A binder for this site on flavodoxin has to satisfy two kinds of surface at once: loops that expose aromatic, aliphatic and proline side chains, and charged surroundings rich in lysine and arginine. It must cover the nonpolar parts without leaving buried polar groups unpaired.

Target sequence: MRALVVYESMFGNTQAIAESIAKGLAESMDVEILEVSSAPSVIADIELLVVGGPTHQFGMSRPQSREAAFKETDKALVSESIGIREWIKAVRIDVPALACSTFDTKVEKPPLPGAASKKAEKKLRKKGVRIVLEAETFDVDGMTGPLIDGELERAHVWGETLASAAAVPTGA

Starting minibinder, 66 residues: QEYPKIRLVKYDDPNDDDDDDAYRIEDEDGNIIYDYNEPRPPLSWYEAFRLLQEDWEYKEELRRRR

Here is the predicted structure of the unmutated complex.
Amino acid sequence: MRALVVYESMFGNTQAIAESIAKGLAESMDVEILEVSSAPSVIADIELLVVGGPTHQFGMSRPQSREAAFKETDKALVSESIGIREWIKAVRIDVPALACSTFDTKVEKPPLPGAASKKAEKKLRKKGVRIVLEAETFDVDGMTGPLIDGELERAHVWGETLASAAAVPTGA
Amino acid sequence: QEYPKIRLVKYDDPNDDDDDDAYRIEDEDGNIIYDYNEPRPPLSWYEAFRLLQEDWEYKEELRRRR
Repeated sequence: MRALVVYESMFGNTQAIAESIAKGLAESMDVEILEVSSAPSVIADIELLVVGGPTHQFGMSRPQSREAAFKETDKALVSESIGIREWIKAVRIDVPALACSTFDTKVEKPPLPGAASKKAEKKLRKKGVRIVLEAETFDVDGMTGPLIDGELERAHVWGETLASAAAVPTGA
Repeated sequence: QEYPKIRLVKYDDPNDDDDDDAYRIEDEDGNIIYDYNEPRPPLSWYEAFRLLQEDWEYKEELRRRR
């Protein structure tokens, strides 16, 4: 089975979670991981799609928050152009009922409404995917990080669980 | 000094095709402090986030004193 992990990241926290998820998946699947600007415009010949991004402005990032993010760090941003909002809107999915799950990274405190994973899940359902695990949030300590202790391990386990869930035959 | 009292306001975003919930940050008088639909908001998202964090920490401190 082949999986594709597509991620958006500003400060590296979402990239780290995506990499940990991919390591969990790789225990039982062939996995490709791509930053969103390198992701294909047509999805074909895969059995699992995983999409993740940071939660900004109560959901998936927008151009204004991505532009503002440059002022928050001396380092280059991981994703400098598009985010998962634009990619999901444009992508064509050529796999009927493609197994899919979404994740986000989100500041733990304050507890704000909205999650990029839930917004992405809703939009991907409109593209005809089959959600195999509900949207998952991984916590960050502050807007630029770091990840809360234990979240990388939790992401690895979530990846293992995803691979098992994607292997279950539909209708069985 | 008194903390600025802010509130998170849910609204229907006219620019979102999927009818997703949108939020903006207002002061007590209803002035917009942050909204991504504003072309020039008084604060950037990150400045607005810091206000949300300070407001939450203040309210948490009050709760602990009860």

All structures and outcomes here are computed predictions, and real binding may differ. Each variant makes several swaps in the binder and is compared with the incumbent, the best design so far.

What does D13R+Y46S+L52F do? Binder loop residue D13 pairs with target R62. On the binder helix, Y46 fills a target pocket lined by F11, H56, A68, A69, E72 and M143, and L52 meets target L112.

Result: Predicted binding is weaker. R13 has no steady partner, S46 only hydrogen-bonds to target E72, and F52 adds target P110. Emptying the pocket and reversing a charge probably outweigh that gain.

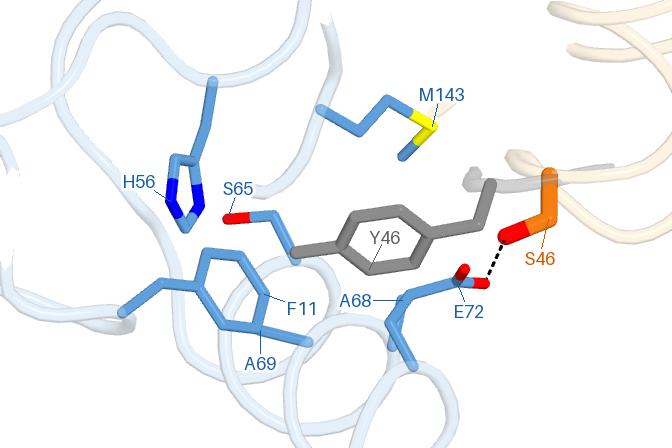
Y46S beside target F11, H56, E72 and M143, with the old side chain gray, the new one orange and target residues blue. Dashes in these pictures mark polar contacts in a single prediction; the description keeps to bonds found in a majority of the models.

How does Y46R+Q53K fare? Binder Y46 occupies the pocket, while Q53, further along the helix, touches target P110 and hydrogen-bonds to the target K109 backbone.

Result: The variant ranks higher and becomes the incumbent. R46 trades the pocket contacts for a salt bridge to target E72, taking over from binder R50, and K53 keeps only P110. The new charge pair may compensate for the missing ring.

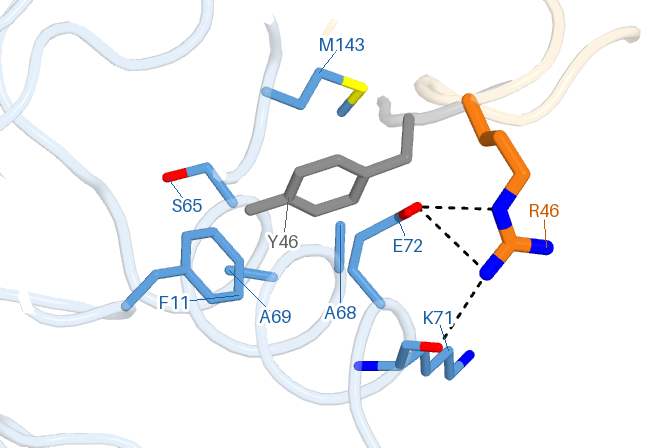
Y46R beside target F11, A68, E72 and M143.

What follows from D13A+R46A+F49Y? Binder D13 and R46 pair with target R62 and E72, and helix residue F49 lies against target V107, P110, L112 and M143.

Result: Computed binding goes down. Both salt bridges vanish, a likely cost, and A46 reaches only target M143. Y49 gains a hydrogen bond to the target K109 backbone but leaves L112.

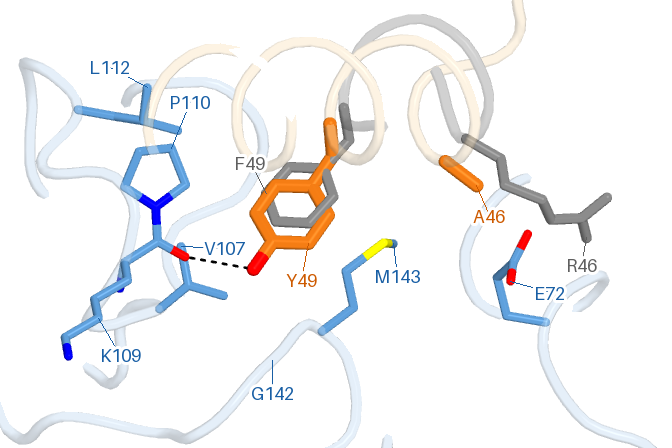
F49Y and R46A with target E72, V107, K109, P110 and M143.

What about L8Y+D20Y+Y34H+Y36N? Binder strand residue L8 touches target F58 and P113, and loop residue D20 pairs with target K122. Binder Y34 hydrogen-bonds to target Q57 and Q64, and Y36 to target R62.

Result: The variant ranks far lower. Its placement on the target is too uncertain for contacts to explain the loss.

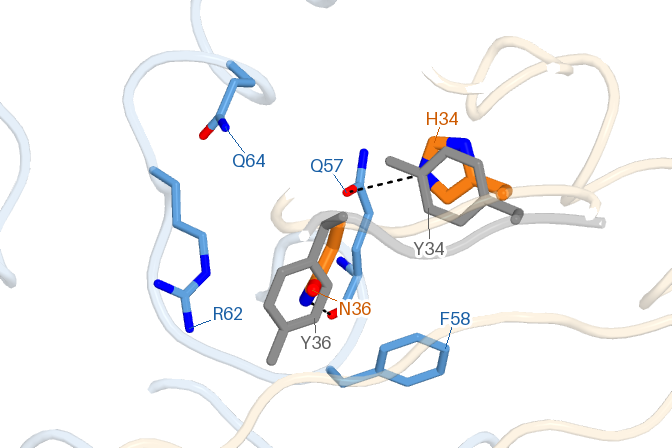
Y36N and Y34H with target Q57, F58, R62 and Q64.

How does Y34F+Y36T+R46F compare? Binder Y34, on a strand, hydrogen-bonds to target Q57 and Q64. Y36, in the following loop, rests on target Q57, F58 and R62, and R46 pairs with target E72.

Result: Predicted binding is stronger, and all three swaps carry forward. F46 refills the pocket, F34 stays against target Q57, and T36 touches target F58 while making a backbone hydrogen bond to Q57. Burying the ring plausibly helps, though its share cannot be separated from the other swaps.

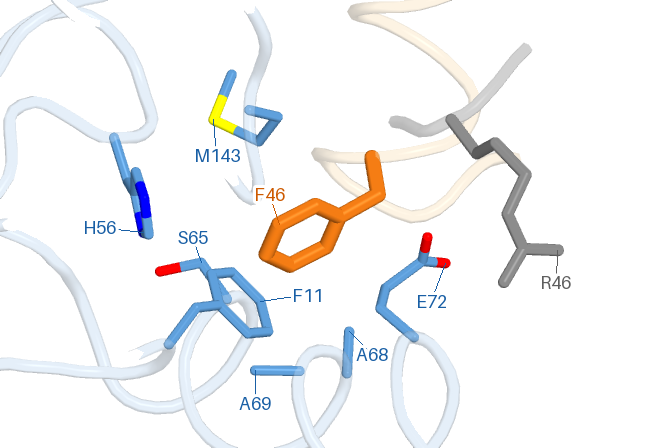
R46F among target F11, H56, A68, A69, E72 and M143.

What happens with A22S+F34Y+F46Y+F49Q? Binder strand residue A22 has no steady partner, F34 meets target Q57, F46 fills the pocket, and F49 covers target V107, P110, L112 and M143.

Result: Computed binding is about level, so the incumbent stays. Y34 hydrogen-bonds to target Q57, and Y46 to target H56 and the S65 backbone. S22 remains free, and Q49 keeps only M143. The added bonds may offset the lost nonpolar contact.

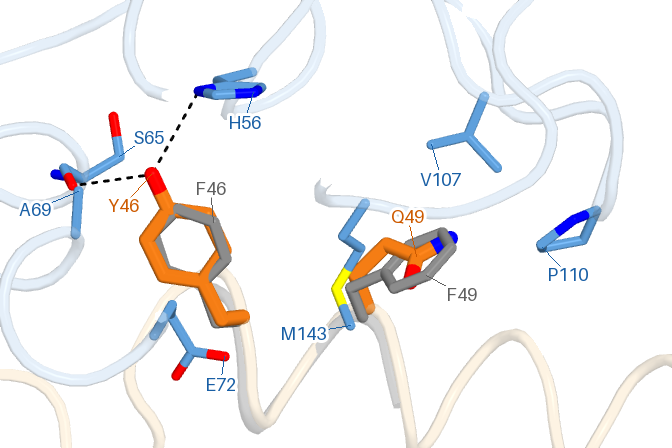
F46Y and F49Q with target H56, S65, V107, P110 and M143.

Where does Y23W+F34L land? Both sit on binder strands, Y23 against target F58 and P113, and F34 against target Q57.

Result: Predicted binding is much weaker. The new side chains keep the same partners, but binder T36 loses its backbone bond to target Q57, and binder F46 leaves target H56. Altered shapes may shift the fit, although these contacts hardly explain so large a drop.

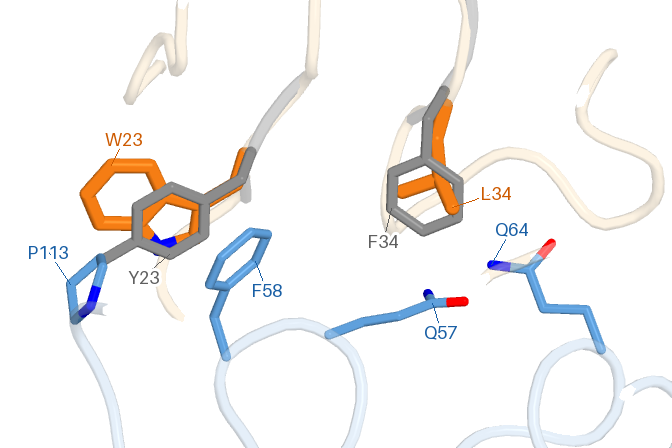
Y23W and F34L with target Q57, F58 and P113.

What does D20T+W45F change? In the incumbent, binder D20 pairs with target R62, R85 and K123, while helix residue W45 spans target H56, Q57, F58, S65 and M143.

Result: The variant ranks lower. T20 merely rests on target K119, F45 misses S65, and nearby binder aspartates change partners. The lost charge and the smaller ring could each contribute.

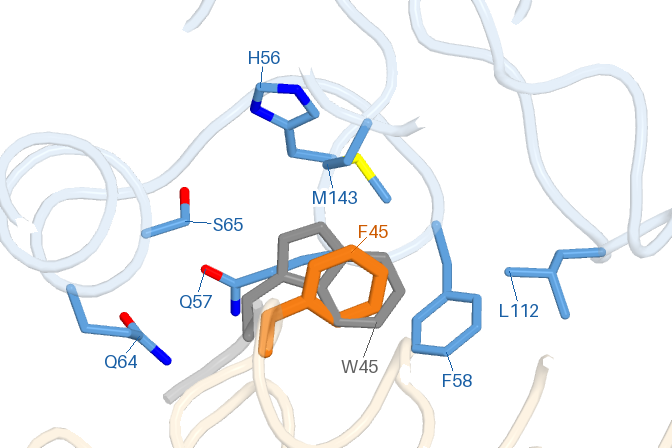
W45F with target H56, Q57, F58, S65 and M143.

How does P41T+S44I+F46Y+R50K fare? In the loop before the binder helix, P41 meets target Q64 and S44 grazes target Q64 and A68. F46 fills the pocket, and R50 pairs with target E72.

Result: Computed binding goes down sharply. T41 and K50 have no steady partners, I44 makes only glancing contact, and Y46 lacks target H56, S65 and A68. Tyrosine fits this pocket in other designs, so the accompanying swaps may be unseating it.

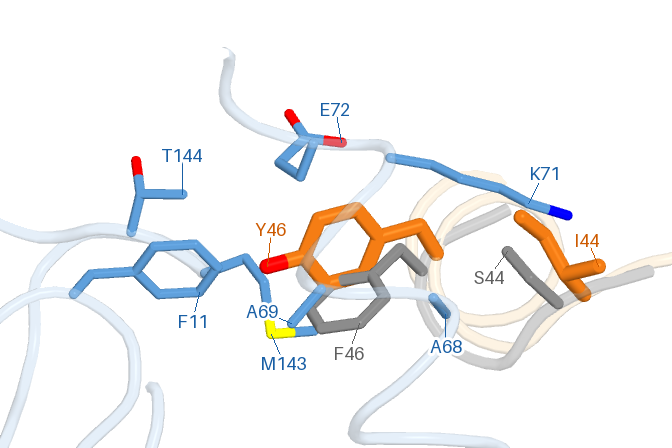
F46Y and S44I with target F11, A68, K71, E72 and M143.

What comes of S44T+W45Y+F49I+W56Q? Binder S44 grazes target A68, W45 covers the target loop around Q57, F49 lies across the target V107 patch, and helix residue W56 rests on target K109, P110 and P111.

Result: Predicted binding is weaker. T44 settles against A68, but Y45 loses target S65 and M143, I49 exchanges V107 for target F58, and Q56 only skims the prolines. Reduced aromatic surface is a likely cause.

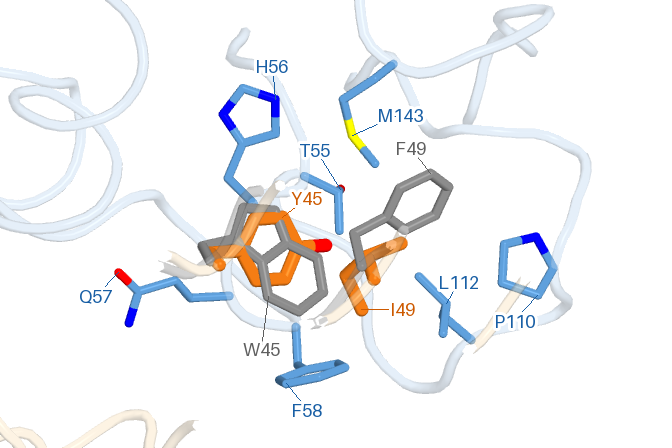
W45Y and F49I with target H56, Q57, F58, L112 and M143.

What about L8V+T36Y? Binder L8 touches target F58 and P113, while T36 lies against target Q57 and F58, with a backbone bond to Q57.

Result: This pair ranks far lower. V8 keeps its partners, but Y36 turns to target R62, and binder P41 and W45 lose target Q64 and S65, respectively. Earlier incumbents tolerate Y36, so the shorter V8 or the combination may matter too.

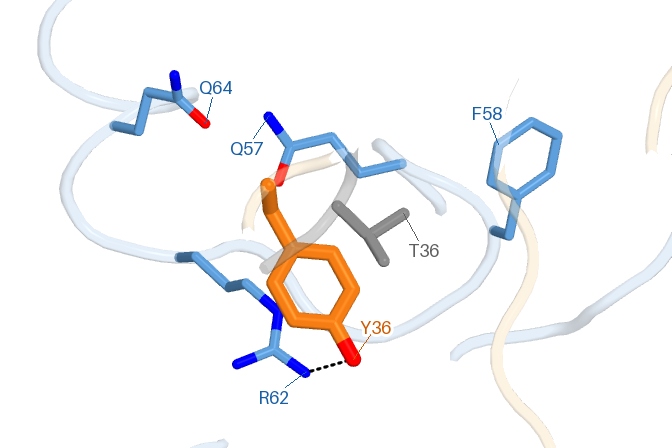
T36Y with target Q57, F58, R62 and Q64.

How does D19H+D21T+F34Y+S44M compare? In the binder's acidic loop, D19 brushes target K122 and K126, and D21 pairs with target K119. F34 meets target Q57, and S44 grazes target Q64 and A68.

Result: Predicted binding is essentially unchanged, and the incumbent remains. H19 is unpartnered and T21 loses the salt bridge, while Y34 hydrogen-bonds to Q57 and M44 sits against Q64 and A68. Gains and losses appear to cancel.

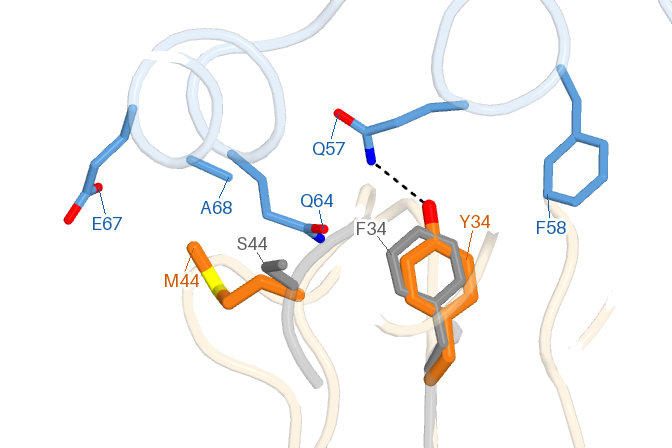
F34Y and S44M with target Q57, F58, Q64 and A68.

What does L8M+F46L do? Binder L8 rests on target F58 and P113, and F46 fills the pocket.

Result: Computed binding goes down steeply. M8 retains its partners, but L46 reaches only target A68, E72 and M143. Leucine probably cannot replace a ring against the target's aromatic F11 and H56, though M8 may share the cost.

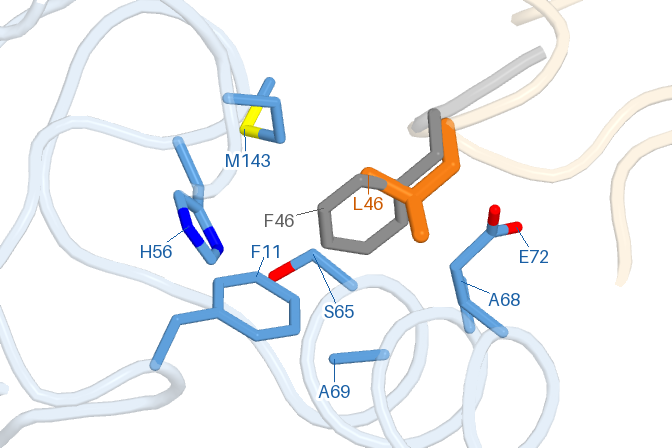
F46L among target F11, H56, A68, E72 and M143.

Where does D17E+P42K land? Both lie in binder loops, where D17 pairs with target K89 and P42 has no steady partner.

Result: It ranks about the same and is not kept. E17 only brushes K89, and K42 finds no partner. That salt bridge may matter little while the negative charge remains.

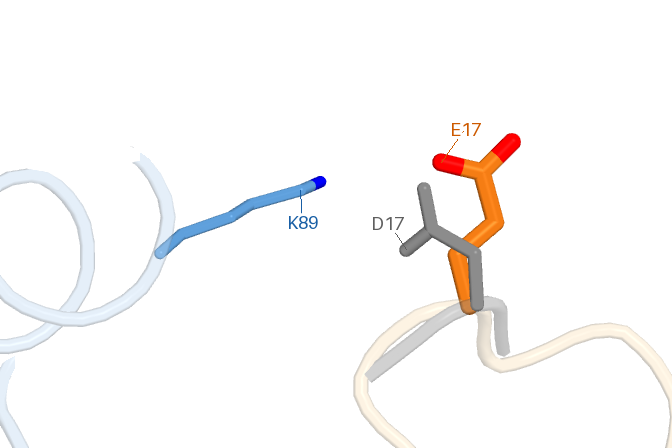
D17E beside target K89.

What follows from D21W+R50H+L52F? Binder D21 and R50 pair with target K119 and E72, and L52 touches target F58 and L112.

Result: Predicted binding is weaker. W21 holds K119 only through a backbone hydrogen bond, H50 is unpartnered, and F52 exchanges F58 for target P110. The broken charge pairs are a plausible reason.

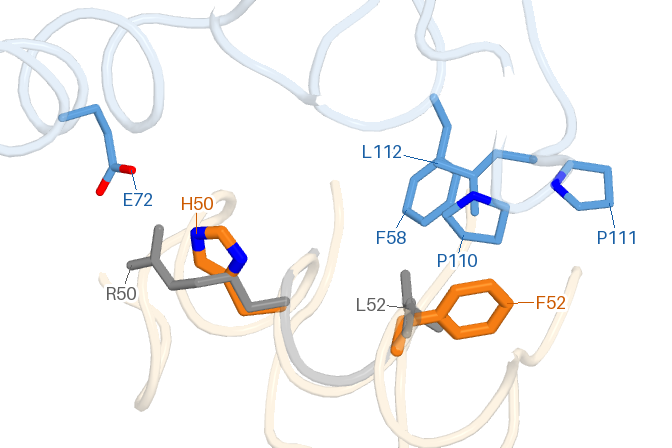
L52F and R50H with target F58, E72, P110 and L112.

How does D12Y+A22Q+S44D+L62Q fare? Binder D12 (loop), A22 (strand) and L62 (helix) make no steady target contact, and S44 grazes target Q64 and A68.

Result: Computed binding goes up, making this the incumbent. D44 rests on A68 and forms a salt bridge with target K71. Q22 brushes target R62, while Y12 and Q62 stay free. The new charge pair is the most visible explanation, and the gain comes despite binder T36 losing its backbone bond to target Q57.

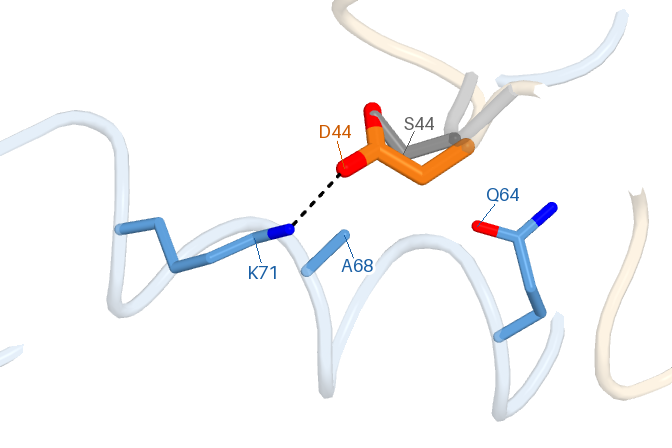
S44D with target Q64, A68 and K71.

What happens with F34A+D44T+F49L+R50N? Binder F34 meets target Q57, D44 and R50 pair with target K71 and E72, and F49 covers target V107, P110, L112 and M143.

Result: Predicted binding is far weaker. A34 and N50 lose contact, T44 only skims target A68, and L49 gives up P110 and L112. Removing charge pairs and nonpolar surface together probably accounts for the fall.

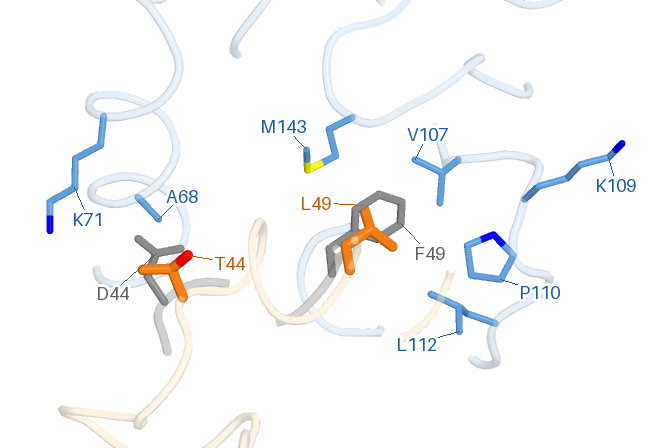
F49L and D44T with target A68, K71, V107, P110 and L112.

The best design overall is the D12Y+A22Q+S44D+L62Q variant, which also inherits F34, T36, F46 and K53 and ranks far higher than the start.

Final sequence: QEYPKIRLVKYYDPNDDDDDDQYRIEDEDGNIIFDTNEPRPPLDWFEAFRLLKEDWEYKEEQRRRR

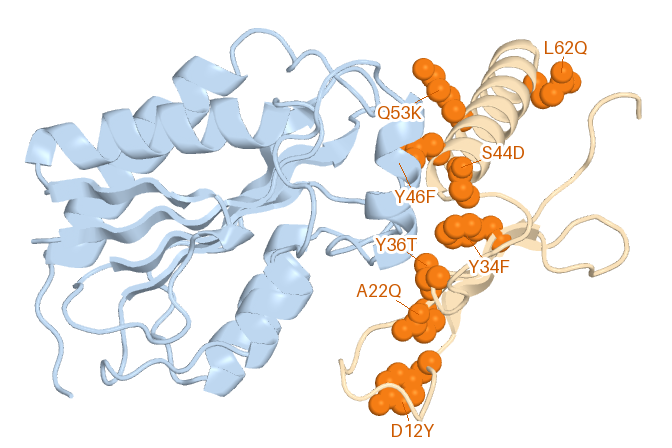
The whole final complex, with the target pale blue, the binder pale orange and side chains that differ from the start as orange spheres.

Because swaps always come in groups, the preferences at each position are inferences. The predictions favor an aromatic face on the binder helix: W45 over target H56, Q57 and F58, F46 in the pocket by target F11 and M143, and F49 and W56 along the target loop around P110. Position 46 can also accept tyrosine, or arginine paired with target E72, and glutamine at 49 is tolerated in one combination. Beside the helix, they favor binder L8 and Y23 against target F58 and P113, with phenylalanine or tyrosine at 34 and a compact threonine at 36 against target Q57.

Around this core, the predictions favor complementary charges: binder D44 and R50 opposite target K71 and E72, and an acidic binder loop, including D20, facing the target's lysines and arginines. Binder positions 17, 19 and 21 seem more forgiving. The swaps to avoid, judging by the variants that rank lower, are those that put a small or aliphatic residue at 46, shrink W45, reshape L8 or Y23, enlarge L52, remove the ring at 34, or replace D20 or R50.